# Reading a minibinder interface on an AIG2-like domain

Target, gamma-glutamylcyclotransferase AIG2-like domain-containing protein: MSFYFAYGVSLNRKLMAERCAGCKPTVSATLANYQLVFTGWSRVFHGATASLKPFRGAHVKGGVYEVPDAALKKLDVAEGFPAQCIKQNVTVNTETGESLACFTYAPAHQSAEGKPAAEYLALLQQGYREWGLV

Starting binder, 74 residues: QSPETRDKIKNMKRLLKIGAMRQFLEDVKEFGPEELRLLYRAIEKLREAFRRRDGEDGVRAVEEGMRAVERALQ

In silico complex, binder last:
């Protein structure tokens, strides 16, 4: 059992159910000292997608999923790990005030920043809304 | 206001709501003076909702957005 911190389109619970059968949403959380940026180019979304950039004093809001060990490989494939991203360990502060050790996905190389598509931003905002973050 | 301006402002509000301030600061550069005035009013209206959601941290985020719009008007 692992904890996955989501800050992109995996916040959308319907999309996440397709990527990770058996993953359960648990609690919203904040990742300190990172800022939300948009990088790369997605053929699926036709624009840059959510990424993390270290930045002292900034925060990234997201949601935590419980991930059964059996579900990790399918989630990795859906996120493009290891070919297209890295997994990194992070500590998040939950909405209940507790620190929680999680893993998250980030770009393998810092791709160029770019503009996210309007449809992607709408989807991202919908995911944030599902977690009570907007 | 034009449909294009309305869509641009909608996306700027989304960026603030999800906390994407870096992208907000870049995208504000795509606005002309009248669009900036409309954007300022639109995000000012978000202050109370952000206070309810995030307390004073929410207010500071909206005010950072408003200051960025003011700088772009100068």
């Amino acid at each position: 059992m692992s904890f996955y911190f989501a800050y992109g389109v995996s916040l959308n619970r319907k999309l996440m159910a397709e990527r990770c059968a058996g993953c359960k949403p648990t609690v919203s959380a904040t990742l300190a000292n990172y800022q939300l940026v948009f990088t790369g180019w997605s053929r699926v979304f036709h624009g840059a997608t959510a990424s993390l950039k270290p930045f002292r004093g900034a925060h990234v809001k997201g949601g935590v999923y419980e991930v059964p060990d059996a579900a990790l490989k399918k989630l990795d494939v859906a996120e493009g790990f290891p070919a297209q991203c890295i997994k990194q360990n992070v500590t998040v502060n939950t909405e209940t005030g507790e620190s929680l050790a999680c893993f998250t996905y980030a770009p393998a190389h810092q791709s160029a920043e770019g503009k996210p598509a309007a449809e992607y931003l709408a989807l991202l905002q919908q995911g944030y809304r599902e977690w009570g973050l907007v | 206001q034009s449909p294009e301006t309305r869509d641009k402002i909608k996306n700027m509000k989304r960026l603030l709501k999800i906390g994407a301030m870096r992208q907000f600061l870049e995208d504000v550069k795509e606005f002309g003076p009248e669009e900036l005035r409309l954007l300022y009013r639109a995000i000012e209206k978000l202050r109370e909702a952000f206070r309810r959601r995030d307390g004073e941290d929410g207010v500071r985020a909206v005010e950072e957005g408003m200051r960025a719009v003011e700088r772009a008007l100068q």

The target site has a nonpolar center of Leu36, Phe38, Leu121, Leu124 and Tyr128, bordered by charged Lys53, Lys61, Glu113 and Lys115. Binder helix 1 lies against the center, while helix 2 reaches target Glu113 and Lys115.

Every structure and effect here is computed, not measured. Each round changes the parent sequence, meaning the best binder so far.

## Round 1

Problem: Does Asn11Ile + Asp54Gln weaken the predicted interaction?

Solution: No, it is essentially unaffected, and the parent sequence stays. Binder Ile11 keeps target Ala118 but loses Leu121. Binder Gln54 trades a salt bridge with target Lys61 for a hydrogen bond to the target's Val134 backbone, which may compensate.

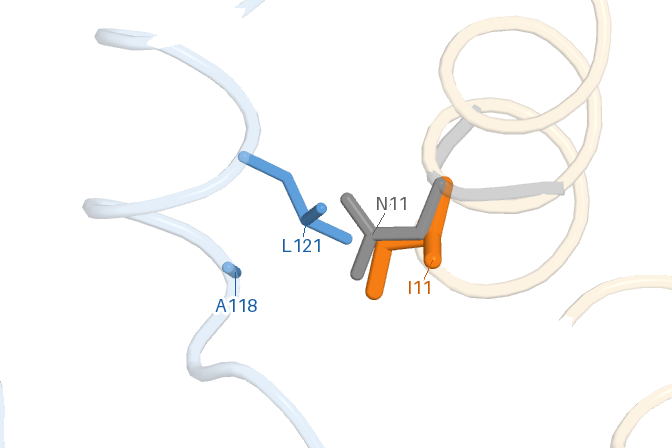
Asn11Ile beside target Ala118 and Leu121, with the old side chain gray, the new one orange and target residues blue. Dashes in these pictures mark polar contacts in a single prediction; some don't hold up in repeat predictions, and the text doesn't count them.

## Round 2

Problem: What would you expect Leu15Asn + Glu30Arg to do to binding strength?

Solution: Probably weaken it greatly; no reliable complex is predicted. Binder Leu15 rests on target Phe38 and Leu121, a poor setting for polar asparagine. Binder Glu30 pairs with target Lys115, which arginine would likely repel. Either change could be responsible.

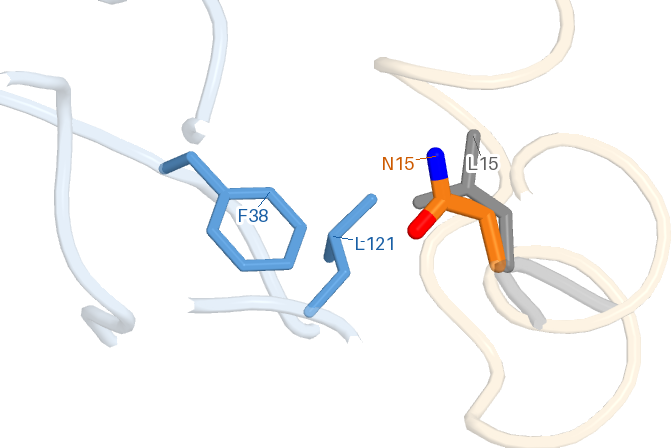
Leu15Asn, overlaid on the parent's pose, beside target Phe38 and Leu121.

## Round 3

Problem: Does Arg22Tyr + Arg53Ile cost us any predicted binding?

Solution: Yes, a great deal, and the binder's placement becomes uncertain. Tyrosine cannot reproduce binder Arg22's salt bridge with target Glu113. That seems the likelier cause, since binder Arg53 only grazes target Leu133 and Val134.

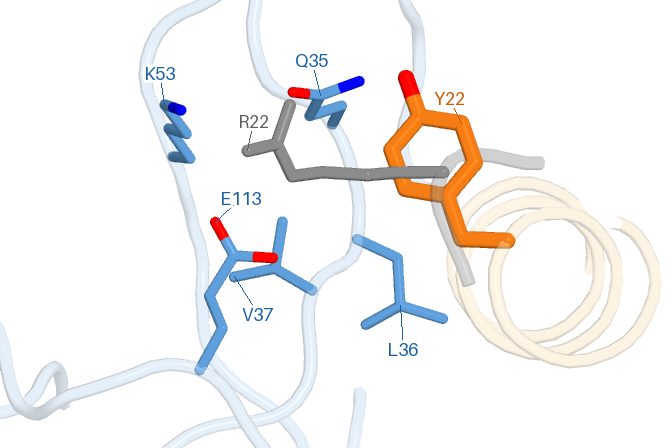
Arg22Tyr, overlaid on the parent's pose, near target Gln35, Lys53 and Glu113.

## Round 4

Problem: Does Arg14Ile + Ile18Met weaken the modelled interaction?

Solution: No, it is about the same, and neither change is kept. Binder Ile14 gives up target Ala122 and the hydrogen bond to Gln125, yet still packs against target Leu121 and Gln125. Binder Met18 retains target Leu36, Leu124, Gln125 and Tyr128, suggesting room for different nonpolar shapes.

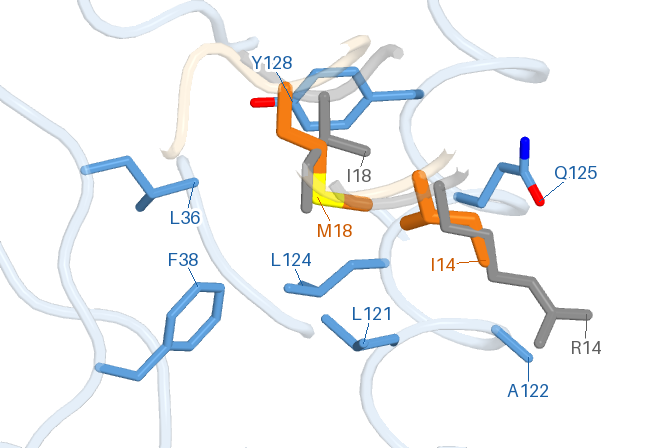
Arg14Ile + Ile18Met against target Leu36, Leu121, Gln125 and Tyr128.

## Round 5

Problem: How would you expect Arg14Glu + Lys17Gly + Arg53Gln to affect binding?

Solution: Predicted binding falls sharply, with no dependable pose. Glutamate may fit poorly where binder Arg14 covers target Leu121. Glycine removes the binder Lys17 side chain from target Val134 and may loosen helix 1. Binder Arg53 makes little contact, but the three effects cannot be separated.

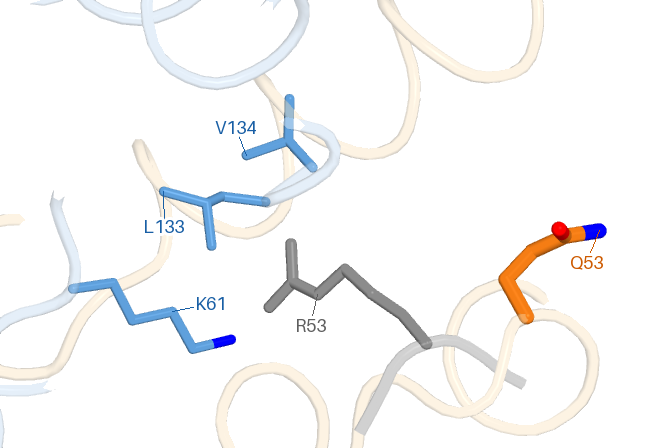
Arg53Gln, overlaid on the parent's pose, near target Lys61, Leu133 and Val134.

## Round 6

Problem: Does Asn11Glu + Gly19Ile + Gln23Phe cost anything in modelled binding?

Solution: Yes, much is lost, and no convincing complex forms. Binder Asn11 touches nonpolar target Ala118 and Leu121, where a charge may be unwelcome. Isoleucine could strain the binder's Gly19 loop, and phenylalanine could crowd target Phe38 and Pro116, where binder Gln23 sits.

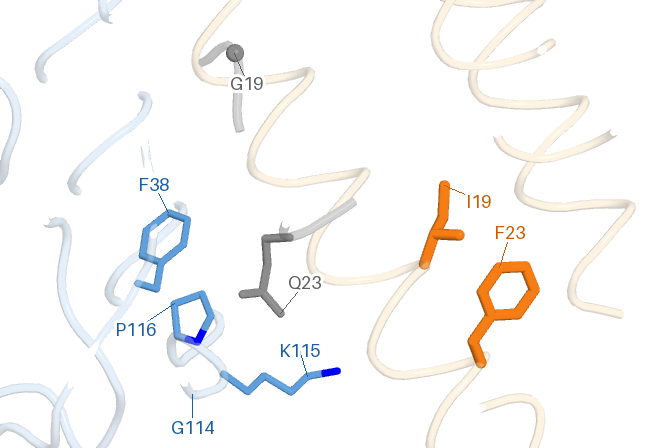
Gly19Ile + Gln23Phe, overlaid on the parent's pose, near target Phe38 and Pro116.

## Round 7

Problem: Does Asp7Gln + Gly55Arg weaken the predicted interaction?

Solution: No, it tightens, and this becomes the parent sequence. Neither original residue holds a steady contact. Binder Gln7 now brushes target Ala118, while loop residue Arg55 hydrogen-bonds to the target backbone at Leu133 and Val134, despite the like charge of target Lys61 nearby. That lysine switches its salt bridge from binder Asp54 to Asp57. The added bonds may explain the gain.

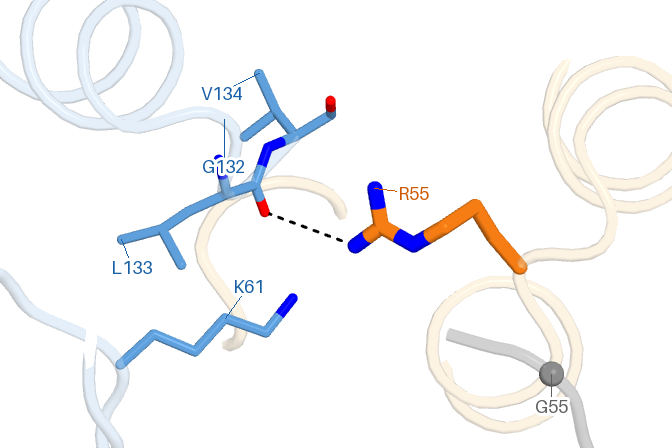
Gly55Arg beside target Lys61, Leu133 and Val134.

## Round 8

Problem: What would you expect Leu15Phe + Glu30Ile to do to binding, if anything?

Solution: It is predicted to weaken greatly. Binder Phe15 keeps target Leu121 but touches Pro116 instead of Phe38, suggesting that the ring fits differently from leucine. Binder Ile30 cannot form the salt bridge with target Lys115, and other helix 1 contacts also slip.

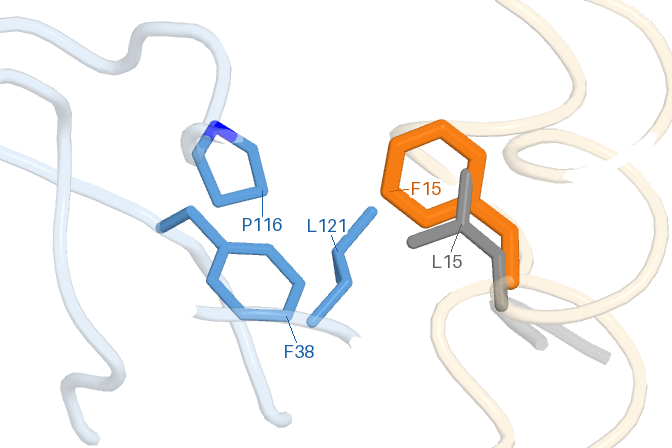
Leu15Phe among target Phe38, Pro116 and Leu121.

## Round 9

Problem: Does Arg14Ile + Arg55Asp cost us any predicted binding?

Solution: No, it gains binding, and both changes carry forward. Binder Ile14 lays a nonpolar side chain on target Leu121 and Gln125. Binder Asp55 loses the backbone hydrogen bonds but may relieve repulsion from target Lys61. Meanwhile, binder Lys17 gains hydrogen bonds with target Lys61 and Gln125, although binder Ile18 loses some packing. Neither change can take sole credit.

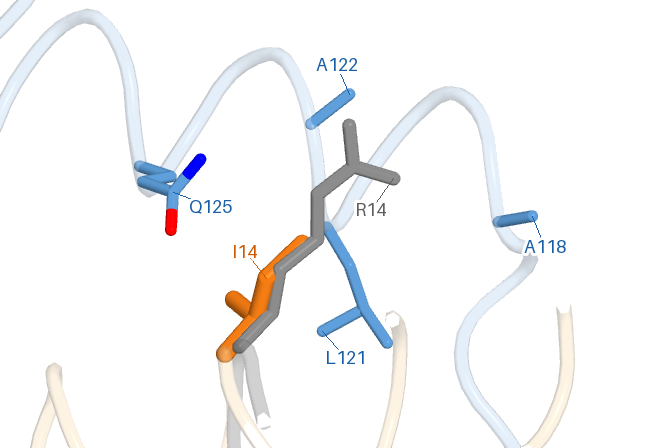
Arg14Ile facing target Leu121, Ala122 and Gln125.

## Round 10

Problem: Does Ile14Val + Ala20Lys + Arg53Asn weaken the modelled interaction?

Solution: Yes, severely, leaving no trustworthy pose. Binder Ala20 tucks against target Phe38, where a long, charged lysine may not fit. Shortening binder Ile14 and Arg53 could also reduce packing on target Leu121 and Val134, respectively.

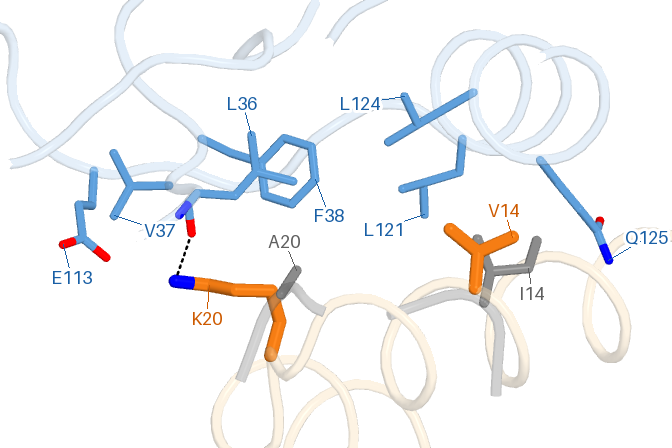
Ile14Val + Ala20Lys near target Phe38, Leu121 and Gln125.

## Round 11

Problem: How would you expect Asn11Ile + Arg22Ser to affect binding strength?

Solution: The prediction is weaker binding. Binder Ser22 hardly reaches target Gln35 and Glu113, and the salt bridge disappears. Binder Ile11 again loses target Leu121, but that is tolerated in round 1, so suspicion falls mainly on the serine.

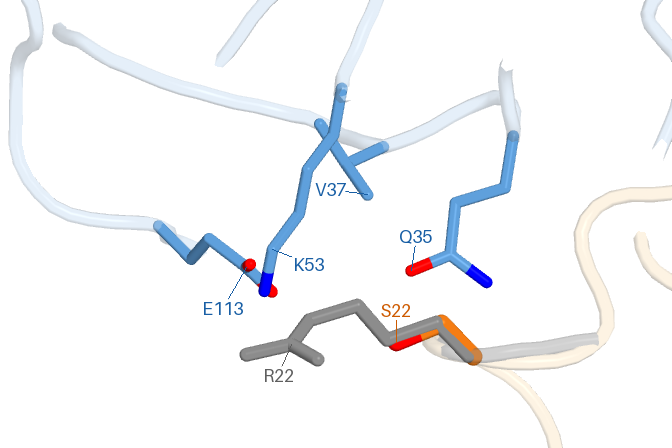
Arg22Ser near target Gln35, Val37 and Glu113.

## Round 12

Problem: Does Lys17Asn + Ile18Asp + Asp27Gln cost anything in predicted binding?

Solution: Yes, the loss is large, and the binder has no settled placement. Binder Asp18 would bury a charge against target Leu36 and Tyr128, a plausible cause. The shorter binder Asn17 may also miss target Gln125 and Val134, whereas binder Asp27 has only a glancing contact with target Lys115 to lose.

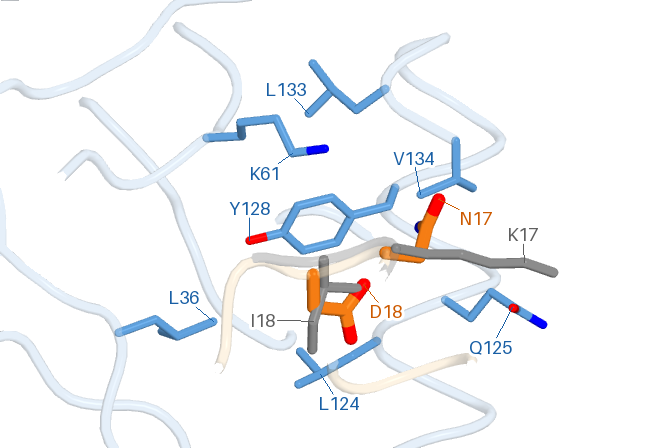
Lys17Asn + Ile18Asp, overlaid on the parent's pose, near target Leu36, Gln125, Tyr128 and Val134.

## Round 13

Problem: Does Asn11Ile + Ile14Met weaken the predicted interaction?

Solution: Yes, greatly. Binder Met14 adds contact with target Ala122, but binder Ile11 loses target Leu121, binder Leu15 leaves target Phe38, and binder Lys17 loses its bond to target Gln125. Similar packing losses are tolerated in round 1, so the contacts do not fully explain the drop.

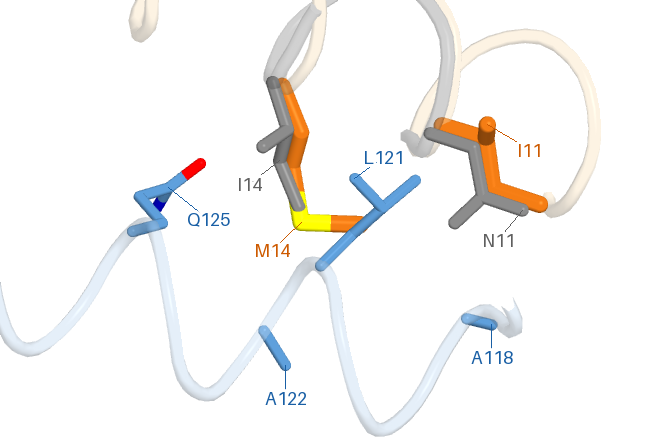
Asn11Ile + Ile14Met along target Ala118, Leu121, Ala122 and Gln125.

## Round 14

Problem: What would you expect Ile18Leu + Glu26Arg + Asp57Glu to do to binding?

Solution: It is predicted to strengthen, and all three changes join the parent sequence. Binder Leu18 exchanges target Leu36 for Leu124 and adds a backbone hydrogen bond to its packing on target Tyr128. Binder Arg26 just reaches acidic target Glu113, and the longer Glu57, on binder helix 4, hydrogen-bonds to target His59. Any of these may contribute.

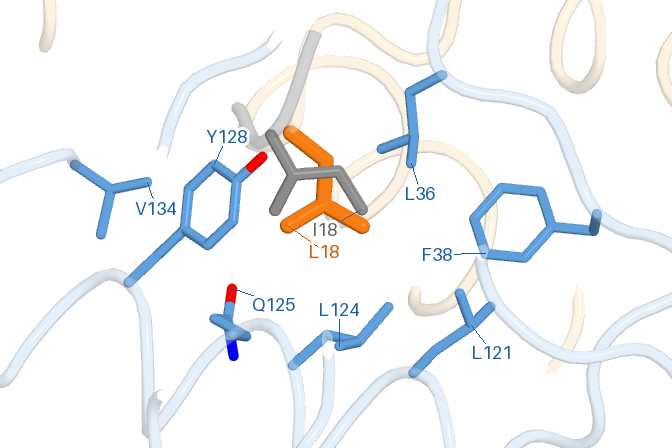
Ile18Leu among target Leu36, Leu124 and Tyr128.

## Round 15

Problem: Does Leu15Ile + Asp27Gly cost us any modelled binding?

Solution: Yes, a great deal. Binder Ile15 keeps target Leu121 but loses Phe38, perhaps because it branches closer to the backbone than leucine. Binder Gly27 gives up a faint contact with target Lys115 and may destabilize helix 2.

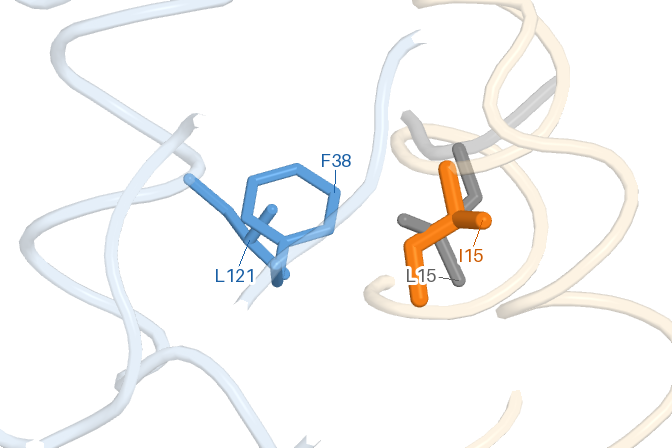
Leu15Ile beside target Phe38 and Leu121.

## Round 16

Problem: Does Asp27Glu + Glu30Asp weaken the predicted interaction?

Solution: No, it is essentially unaffected, and the parent sequence stays. Binder Asp30 preserves the salt bridge with target Lys115, and binder Glu27 packs against the same lysine. Charge appears to matter more than length here.

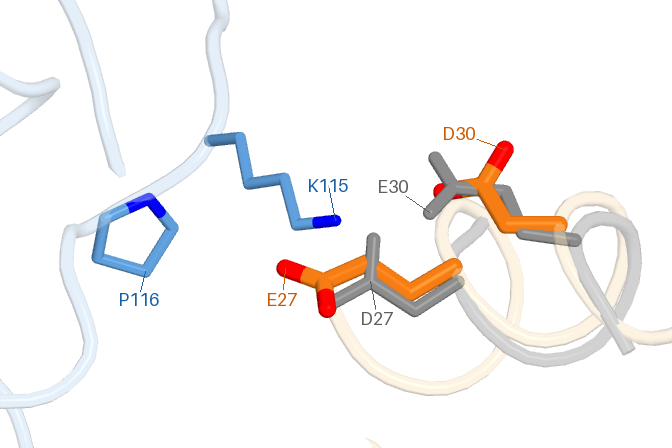
Asp27Glu + Glu30Asp near target Lys115 and Pro116.

## Round 17

Problem: What would you expect Leu18Ile + Asp27Glu to do to binding strength?

Solution: Probably nothing; the prediction is about level, and neither change is kept. Binder Ile18 returns from target Leu124 to Leu36 and still touches target Tyr128, without the backbone bond. Binder Glu27 again meets target Lys115. This suggests that leucine alone does not account for the gain in round 14.

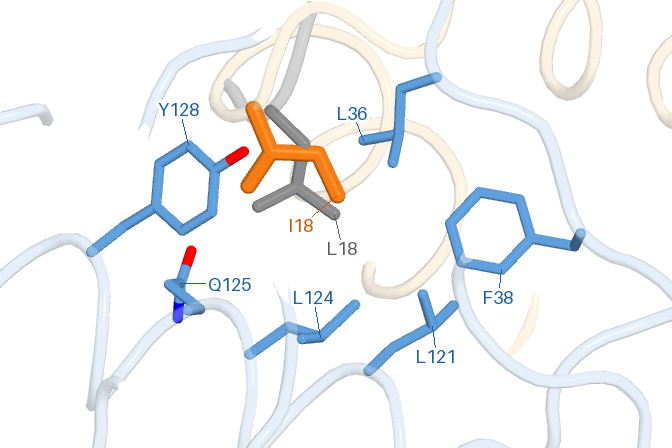
Leu18Ile among target Leu36, Leu124 and Tyr128.

## Round 18

Problem: Does Asp27Gln + Arg53Met cost anything in predicted binding?

Solution: No, binding holds, and the parent sequence stays. Binder Gln27 leans on target Lys115, while binder Met53 loses a marginal contact with target Val134. Neither original charge seems essential.

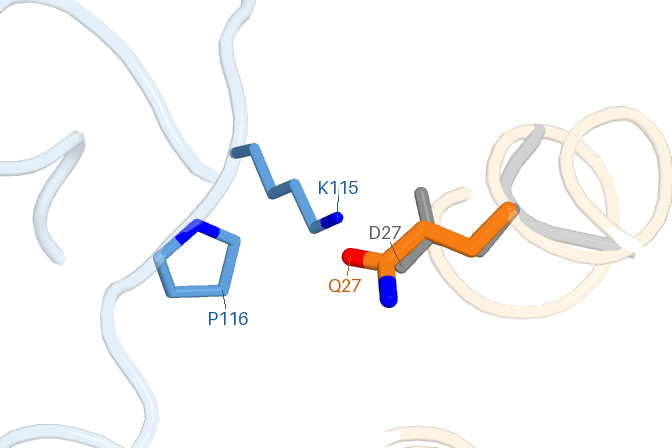
Asp27Gln beside target Lys115 and Pro116.

## What the predictions favor

The best design comes from round 14 and is predicted to bind far better than the start, with a confidently modelled interface. It carries Asp7Gln + Arg14Ile + Ile18Leu + Glu26Arg + Gly55Asp + Asp57Glu.

Final binder: QSPETRQKIKNMKILLKLGAMRQFLRDVKEFGPEELRLLYRAIEKLREAFRRRDDEEGVRAVEEGMRAVERALQ

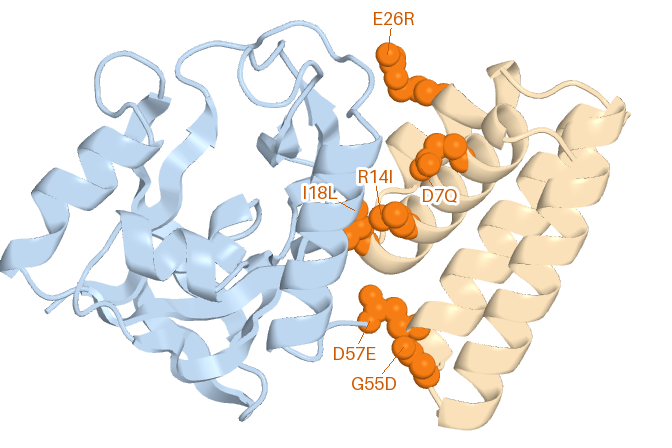
The final complex, with the target pale blue, the binder pale orange and side chains that differ from the start as orange spheres.

Because every round combines changes, preferences at single positions are inferences. At the center, the predictions favor a closely fitted nonpolar face: binder Leu15 on target Phe38 and Leu121, binder Ile14 on target Leu121 and Gln125, and leucine, isoleucine or methionine at binder position 18 against target Tyr128. The binder's adjoining loop appears best kept small, with Gly19 and Ala20.

At the rim, they favor binder Arg22 opposite target Glu113 and an acid at binder position 30 opposite target Lys115. The best design also keeps binder Asn11, Lys17 and Gln23, and places Glu57 by target His59. Binder positions 27 and 53 seem more forgiving.

The predictions argue against putting polar or charged groups into the nonpolar center, reshaping binder Leu15, enlarging the small loop residues, removing either rim salt bridge, or introducing glycine into the contacting helices.